# Side-chain variation in a minibinder against the Os02g0631100 protein

The binder covered a largely helical surface of the Os02g0631100 protein, from the BOP clade of grasses, where exposed hydrophobic side chains lay among polar and charged ones. The binder itself was an 80-residue miniprotein that faced this surface with its second and third helices.

Target sequence: MDRGVELMGCVCRIKNCAVELLEMEEDLVIGMDDDDRDLFWSELQLKTTFLYIDLSRVISSSESDERREALTLLTNKLFYFLEELTDAVTSGSVSFTKLCYGDAAQALREVVAFLAPPQ

Starting binder sequence: SEEERRKLKKIAKEGVELLTEQGKKYVEENDKFKSEEEKKEFVEKFTETAKEFMDIGLKRDDDEKTLKLIIKELLPYFLQ

Modelled complex:
Amino acid sequence: MDRGVELMGCVCRIKNCAVELLEMEEDLVIGMDDDDRDLFWSELQLKTTFLYIDLSRVISSSESDERREALTLLTNKLFYFLEELTDAVTSGSVSFTKLCYGDAAQALREVVAFLAPPQ
Amino acid sequence: SEEERRKLKKIAKEGVELLTEQGKKYVEENDKFKSEEEKKEFVEKFTETAKEFMDIGLKRDDDEKTLKLIIKELLPYFLQ
């Protein structure tokens, strides 16, 4: 009971964090100043840290070796693209950052879909 | 720099203390906790979570602003 509730809490938080992260793309506008970019970077790092910890908890709590391995692969892919996105933000190029967002967004949607309950 | 790294570690340590106080305040102000044992368990679990998030924030080279965002946002995040 308590462990199952904690795991559902992690999954709920991951899904909510994913929605917020995907909505952040709207904040990428041409003409962002250094302060706007720094804030965007910090918000990206916050959400990445939240995802890292909650996904690690879900992975370690999986009872199925097959599901654990699949989620690990999806999670590694996600964080690879999130690091690329983070690097793109520091480059100062809004257009390059938006391209990196596409890859990160796809990986994030794959993680969220994996965590959805079966039909 | 080394001074910046030292400042970030201080922020993280003080951040865990601040988050612990937020957890204590939450359990005292919220009706859903039926016993002192439930309040204690919540605060202990949230404090361990706060330590983990701050440790990971430092490990991921999060900046001062990001660590301060963790202090602000972790409790609402944890309660989701």

All structures and binding changes were computed, and none was checked by experiment. Each variant was compared with the parent sequence, the best design at that point, and its edits were carried forward only if it improved on that parent.

## 1. Variant E52D/L69Y

For the binder in complex with the target, E52D/L69Y was predicted to be a strongly affinity-reducing change. In the parent sequence, Glu52 on helix 2 lay against target Ile53 and formed a salt bridge with target Arg57, while Leu69 on helix 3 met target Ser42, Glu43 and Leu46. The variant could not be placed reliably on the target. Aspartate's shorter reach, tyrosine's bulk or both may have been responsible.

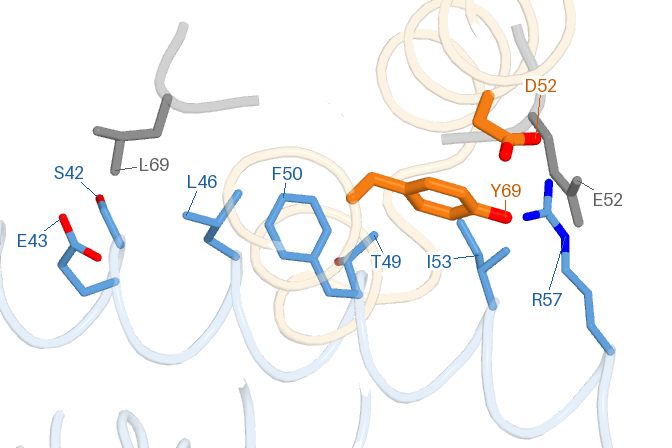
E52D and L69Y overlaid on the parent pose near target Leu46, Ile53 and Arg57, with old side chains gray, new ones orange and target residues blue. Dashes in these pictures mark polar contacts in a single prediction; the text follows the consensus of the predictions, so the two can differ.

## 2. Variant Y77I

Y77I rendered the binder far less potent in predicted binding. Tyr77, on helix 3, had rested against target Arg13, Phe50 and Asp54 and hydrogen-bonded to the last. With isoleucine, no dependable binding mode emerged, plausibly because it offered neither the broad ring nor the hydroxyl.

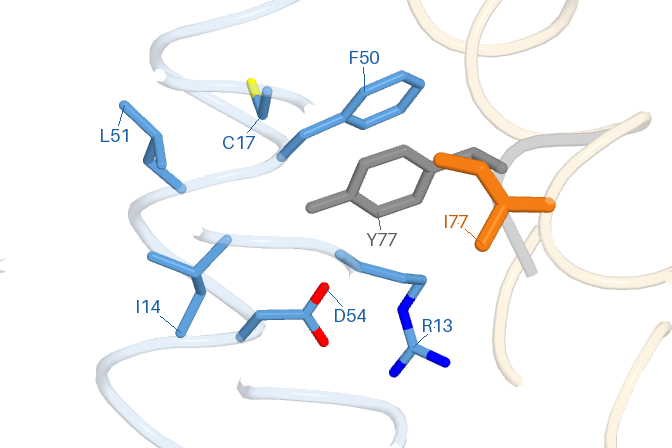
Y77I overlaid on the parent pose, beside target Arg13, Phe50 and Asp54.

## 3. Variant I70L

I70L strengthened modelled binding and entered the parent sequence. On helix 3, Ile70 had touched target Leu46, whereas leucine also reached target Phe50. Branching farther from the backbone may have suited this hydrophobic patch, although binder Leu69 and Leu74 lost contacts with it.

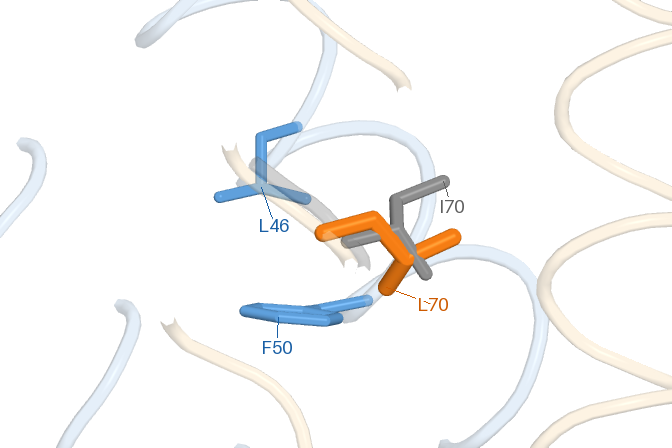
I70L with target Leu46 and Phe50.

## 4. Variant F78V

Variant F78V showed a large loss in computed affinity. Phe78, near the end of helix 3, had only grazed target Arg13, yet the valine variant had no well-defined position on the target. That marginal contact did not explain the result.

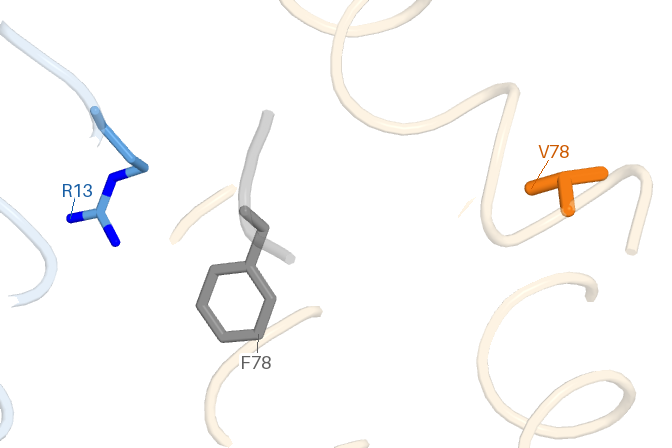
F78V overlaid on the parent pose, next to target Arg13.

## 5. Variant F53V/D61G

F53V/D61G was predicted to be an affinity-enhancing change, and both edits were kept. On helix 2, Phe53 had contacted target Phe50 and Ile53; valine met target Thr49 and Ile53. In the binder's loop, Asp61 had brushed target Trp41, while glycine made no lasting contact. Binder Thr49 gained contact with target Arg57, although some contacts in and near the loop disappeared. A smaller side chain or a more flexible loop may have eased the fit, but the edits were not tested separately.

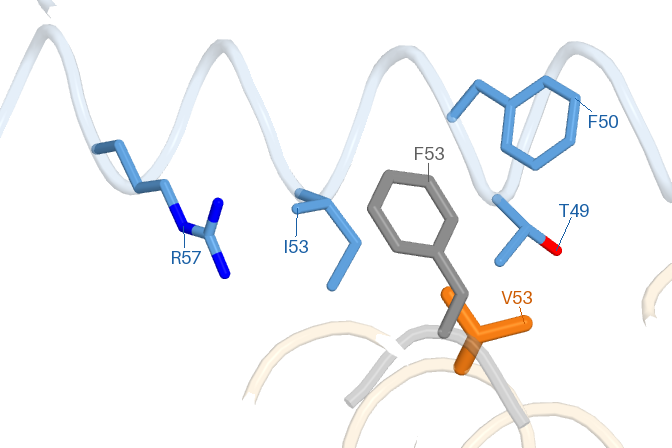
F53V among target Thr49, Phe50, Ile53 and Arg57.

## 6. Variant L69M/L70W

L69M/L70W made the binder much less potent in modelled binding. Both helix 3 positions kept their target partners: Ser42 and Leu46 for methionine, and Leu46, Thr49 and Phe50 for tryptophan. The losses lay elsewhere, including the packing of binder Thr49 against target Arg57 and binder Glu52 against target Ile53. The new side chains may therefore have disturbed the seating of helix 2.

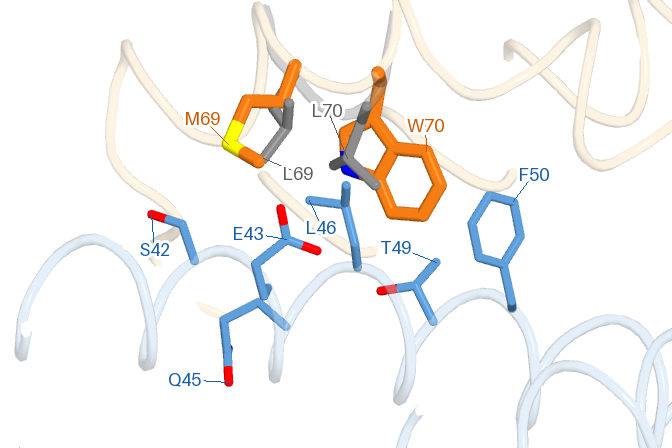
L69M and L70W facing target Ser42, Leu46, Thr49 and Phe50.

## 7. Variant K45D/Q80D

K45D/Q80D greatly weakened predicted binding. Lys45 on helix 2 had formed a salt bridge with target Glu6. Aspartate paired with target Arg57 instead, but brought a like charge close to that glutamate. At the binder's C terminus, Gln80 had lain against target Arg13 and hydrogen-bonded to target Asn16, both of which Asp80 scarcely reached. Either the repulsion or the lost terminal contacts could have outweighed the new pairing.

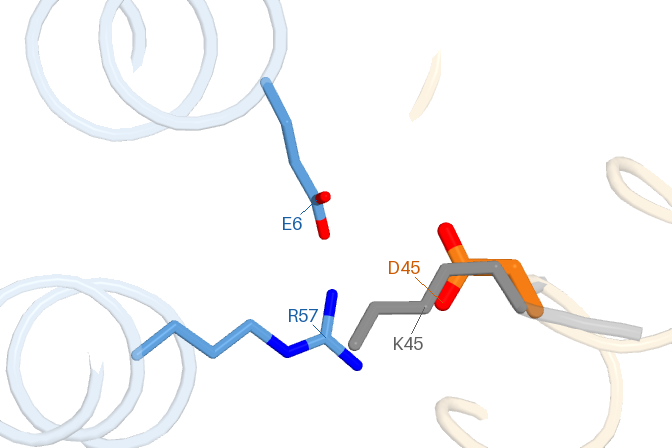
K45D with target Glu6 and Arg57.

## 8. Variant L70Y

Variant L70Y showed a gain in computed affinity and became the parent sequence. Tyrosine preserved leucine's contacts with target Leu46 and Thr49 and added a hydrogen bond to the latter. It gave up target Phe50, which binder Val53 picked up. A ring tipped with a hydroxyl seemed well suited to this boundary between nonpolar and polar surface.

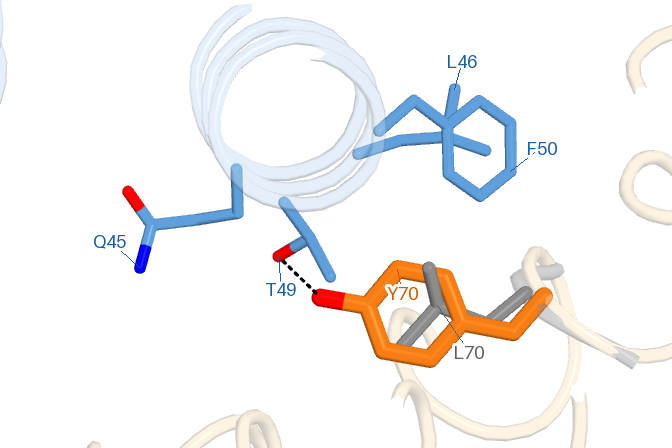
L70Y beside target Gln45, Leu46, Thr49 and Phe50.

## 9. Variant T49E/V53L

In the modelled complex, T49E/V53L was a strongly affinity-reducing change. On helix 2, binder Thr49 had both touched and hydrogen-bonded to target Arg57, and glutamate substituted a salt bridge. Leu53 added target Ile53 to valine's contacts. However, binder Tyr70 no longer leaned on target Thr49, nor binder Glu73 on target Phe50, suggesting that the larger residues displaced helix 3.

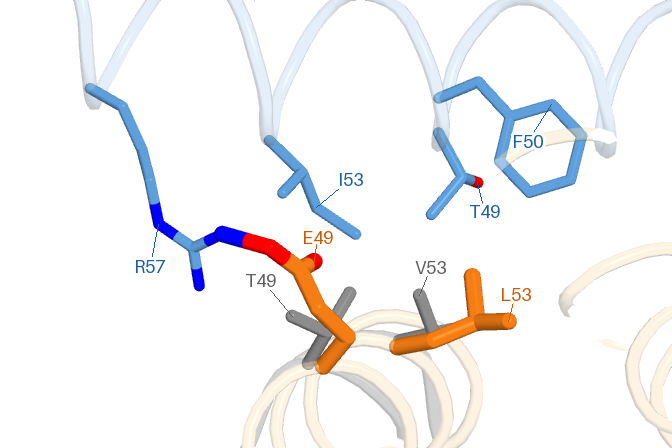
T49E and V53L opposite target Thr49, Phe50, Ile53 and Arg57.

## 10. Variant T49E

T49E alone rendered the binder less potent in predicted binding. Glutamate again exchanged threonine's contacts for a salt bridge with target Arg57, but it also approached target Asp54, whose negative charge may have offset the benefit. The loss was smaller than in the preceding variant, implying that V53L had added to the damage there.

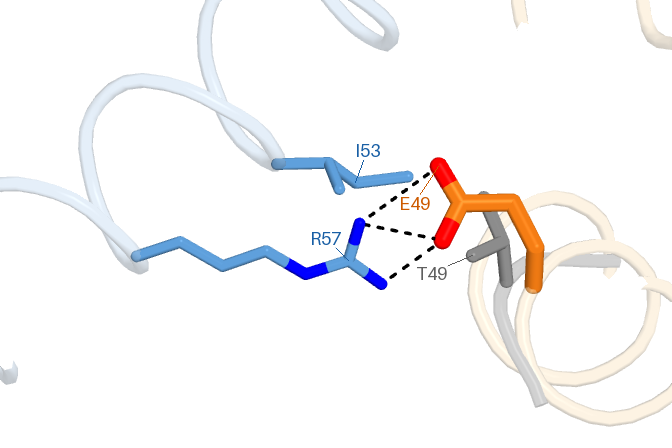
T49E with target Ile53 and Arg57.

## 11. Variant T49N/E52D

T49N/E52D weakened modelled binding. Binder Asn49 retained the hydrogen bond to target Arg57 without threonine's packing, while binder Asp52 stayed against target Ile53 but lost the salt bridge to the arginine. A looser hold on target Arg57 was a likely cause, though each edit's share was unresolved.

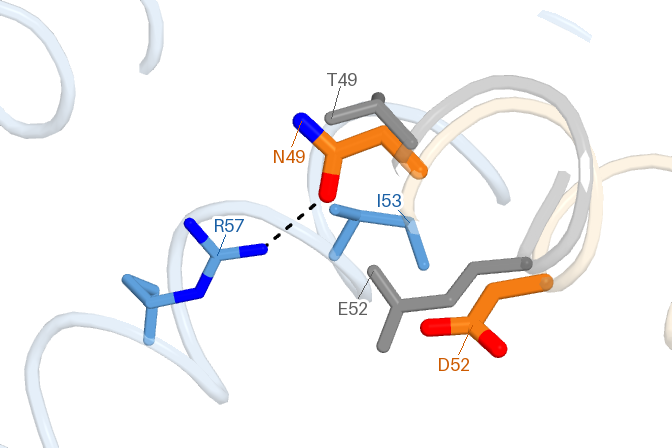
T49N and E52D near target Ile53 and Arg57.

## 12. Variant D62W/K65V

Variant D62W/K65V showed a large loss in predicted affinity. In the binder's loop, Asp62 had hydrogen-bonded to target Gln45; tryptophan instead lay across target Gln45 and Thr49. On helix 3, Lys65 had touched target Asp38, whereas valine found no stable partner. Binder Arg60 also lost its hydrogen bond to the target backbone. Crowding by tryptophan, or removal of a positive charge near an acidic residue, may have contributed.

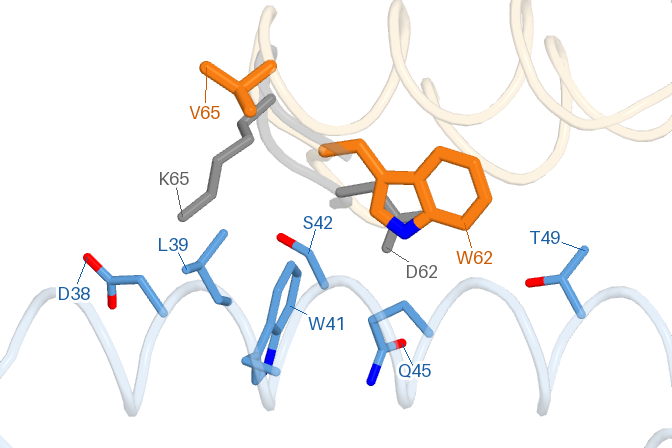
D62W and K65V with target Asp38, Trp41, Gln45 and Thr49.

## 13. Variant E3R

E3R was computed to be an essentially affinity-neutral change and was not retained. Neither glutamate nor arginine at this helix 1 position made a persistent target contact, which probably explained why the charge reversal was tolerated.

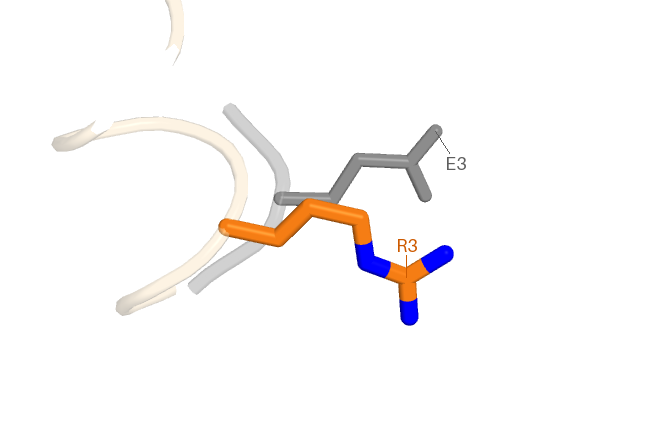
E3R, with no target residue near enough to be drawn.

## 14. Variant E52Y

E52Y left the binder less potent in modelled binding. The new tyrosine still rested on target Ile53, but the salt bridge to target Arg57 was gone, and binder Val53 lost contact with target Phe50. Together with the aspartate variants, this suggested that the position needed both negative charge and glutamate's length.

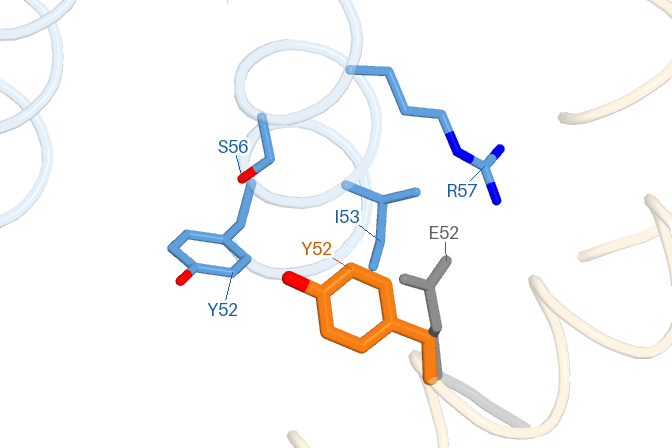
Binder edit E52Y beside target Tyr52, Ile53, Ser56 and Arg57.

## 15. Variant D62M

D62M left predicted binding about unchanged and was set aside. Methionine traded aspartate's hydrogen bond to target Gln45 for packing against target Trp41 and Gln45. Binder Tyr70 gained contacts with that glutamine as binder Arg60 lost them, so the exchanges may have roughly cancelled.

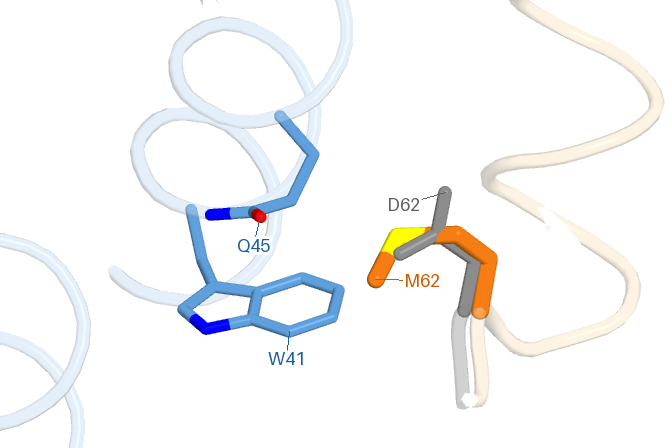
D62M with target Trp41 and Gln45.

## 16. Variant V53A/R60K

Variant V53A/R60K showed a gain in computed affinity, and both edits joined the parent sequence. Binder Val53 had contacted target Thr49 and Phe50, whereas alanine only skimmed the surface. At the end of helix 2, Lys60 kept arginine's hydrogen bonds to target Thr49 and the Gln45 backbone, adding one to the glutamine's side chain and a contact with target Thr48. Lysine's polar fit, reduced bulk at binder position 53, or both may have helped.

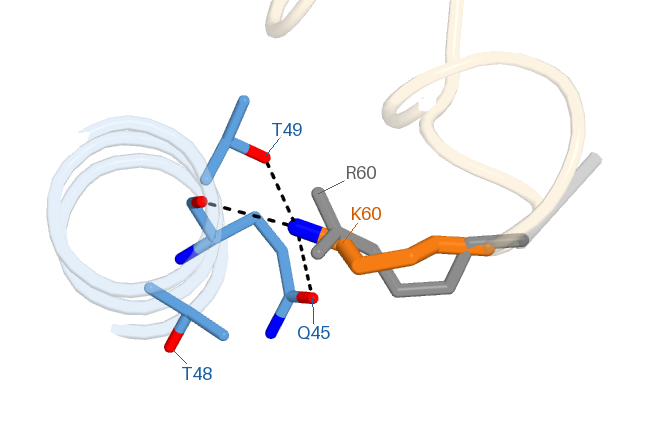
R60K among target Gln45, Thr48 and Thr49.

## 17. Variant D62S/T66R

D62S/T66R was predicted to be a strongly affinity-reducing change. Serine lost the contact that binder Asp62 had made with target Gln45. On helix 3, Arg66 kept threonine's hydrogen bond to target Ser42 but left the glutamine, reaching target Trp41 and forming a salt bridge with target Asp38. Binder Lys60 also lost its hydrogen bonds to target Gln45, and the new contacts apparently could not compensate.

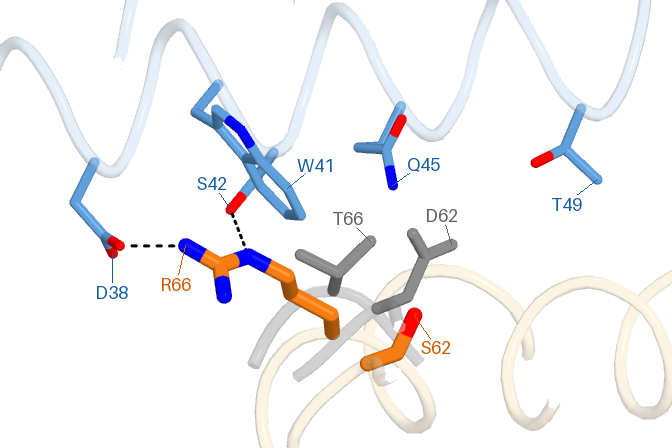
D62S and T66R near target Asp38, Trp41, Ser42 and Gln45.

## The final design and the target's preferences

The best design was variant 16, which carried F53A, R60K, D61G and I70Y relative to the start. Its predicted binding was far better than that of the starting sequence, and its interface was modelled with confidence.

Final binder sequence: SEEERRKLKKIAKEGVELLTEQGKKYVEENDKFKSEEEKKEFVEKFTETAKEAMDIGLKKGDDEKTLKLYIKELLPYFLQ

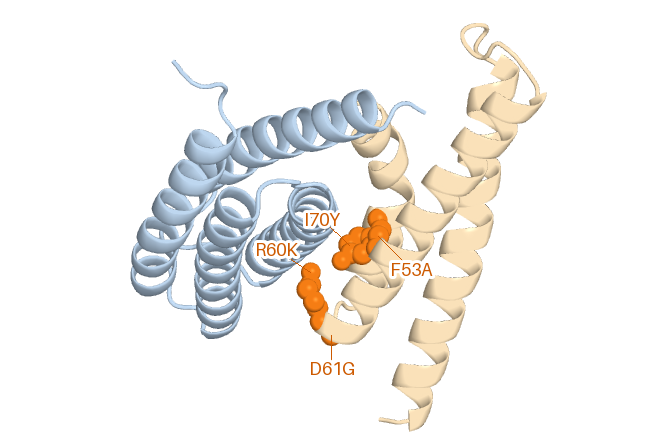
The final complex, with the target pale blue, the binder pale orange and side chains that differ from the start as orange spheres.

The predictions favored nonpolar cover for target Leu46, Phe50 and Ile53, supplied largely by binder Ile56, Leu69, Tyr70, Leu74 and Tyr77, with both tyrosines also forming hydrogen bonds. Around this center they favored polar side chains of suitable reach: binder Thr49 and Glu52 at target Arg57, and binder Lys60 and Thr66 around target Gln45 and Ser42. Binder Lys45 and Gln80 held the edges at target Glu6 and Asn16. Small residues were preferred at binder position 53, although each reduction in size came with a second edit.

The predictions disfavored isoleucine at binder position 77, valine at 78, glutamate at 49 and tyrosine at 52. Paired edits cautioned, less specifically, against aspartate at binder positions 45, 52 and 80, tryptophan at 62 and 70, arginine at 66 and replacement of Leu69. In these models, a new salt bridge was not enough to improve a variant that gave up existing contacts.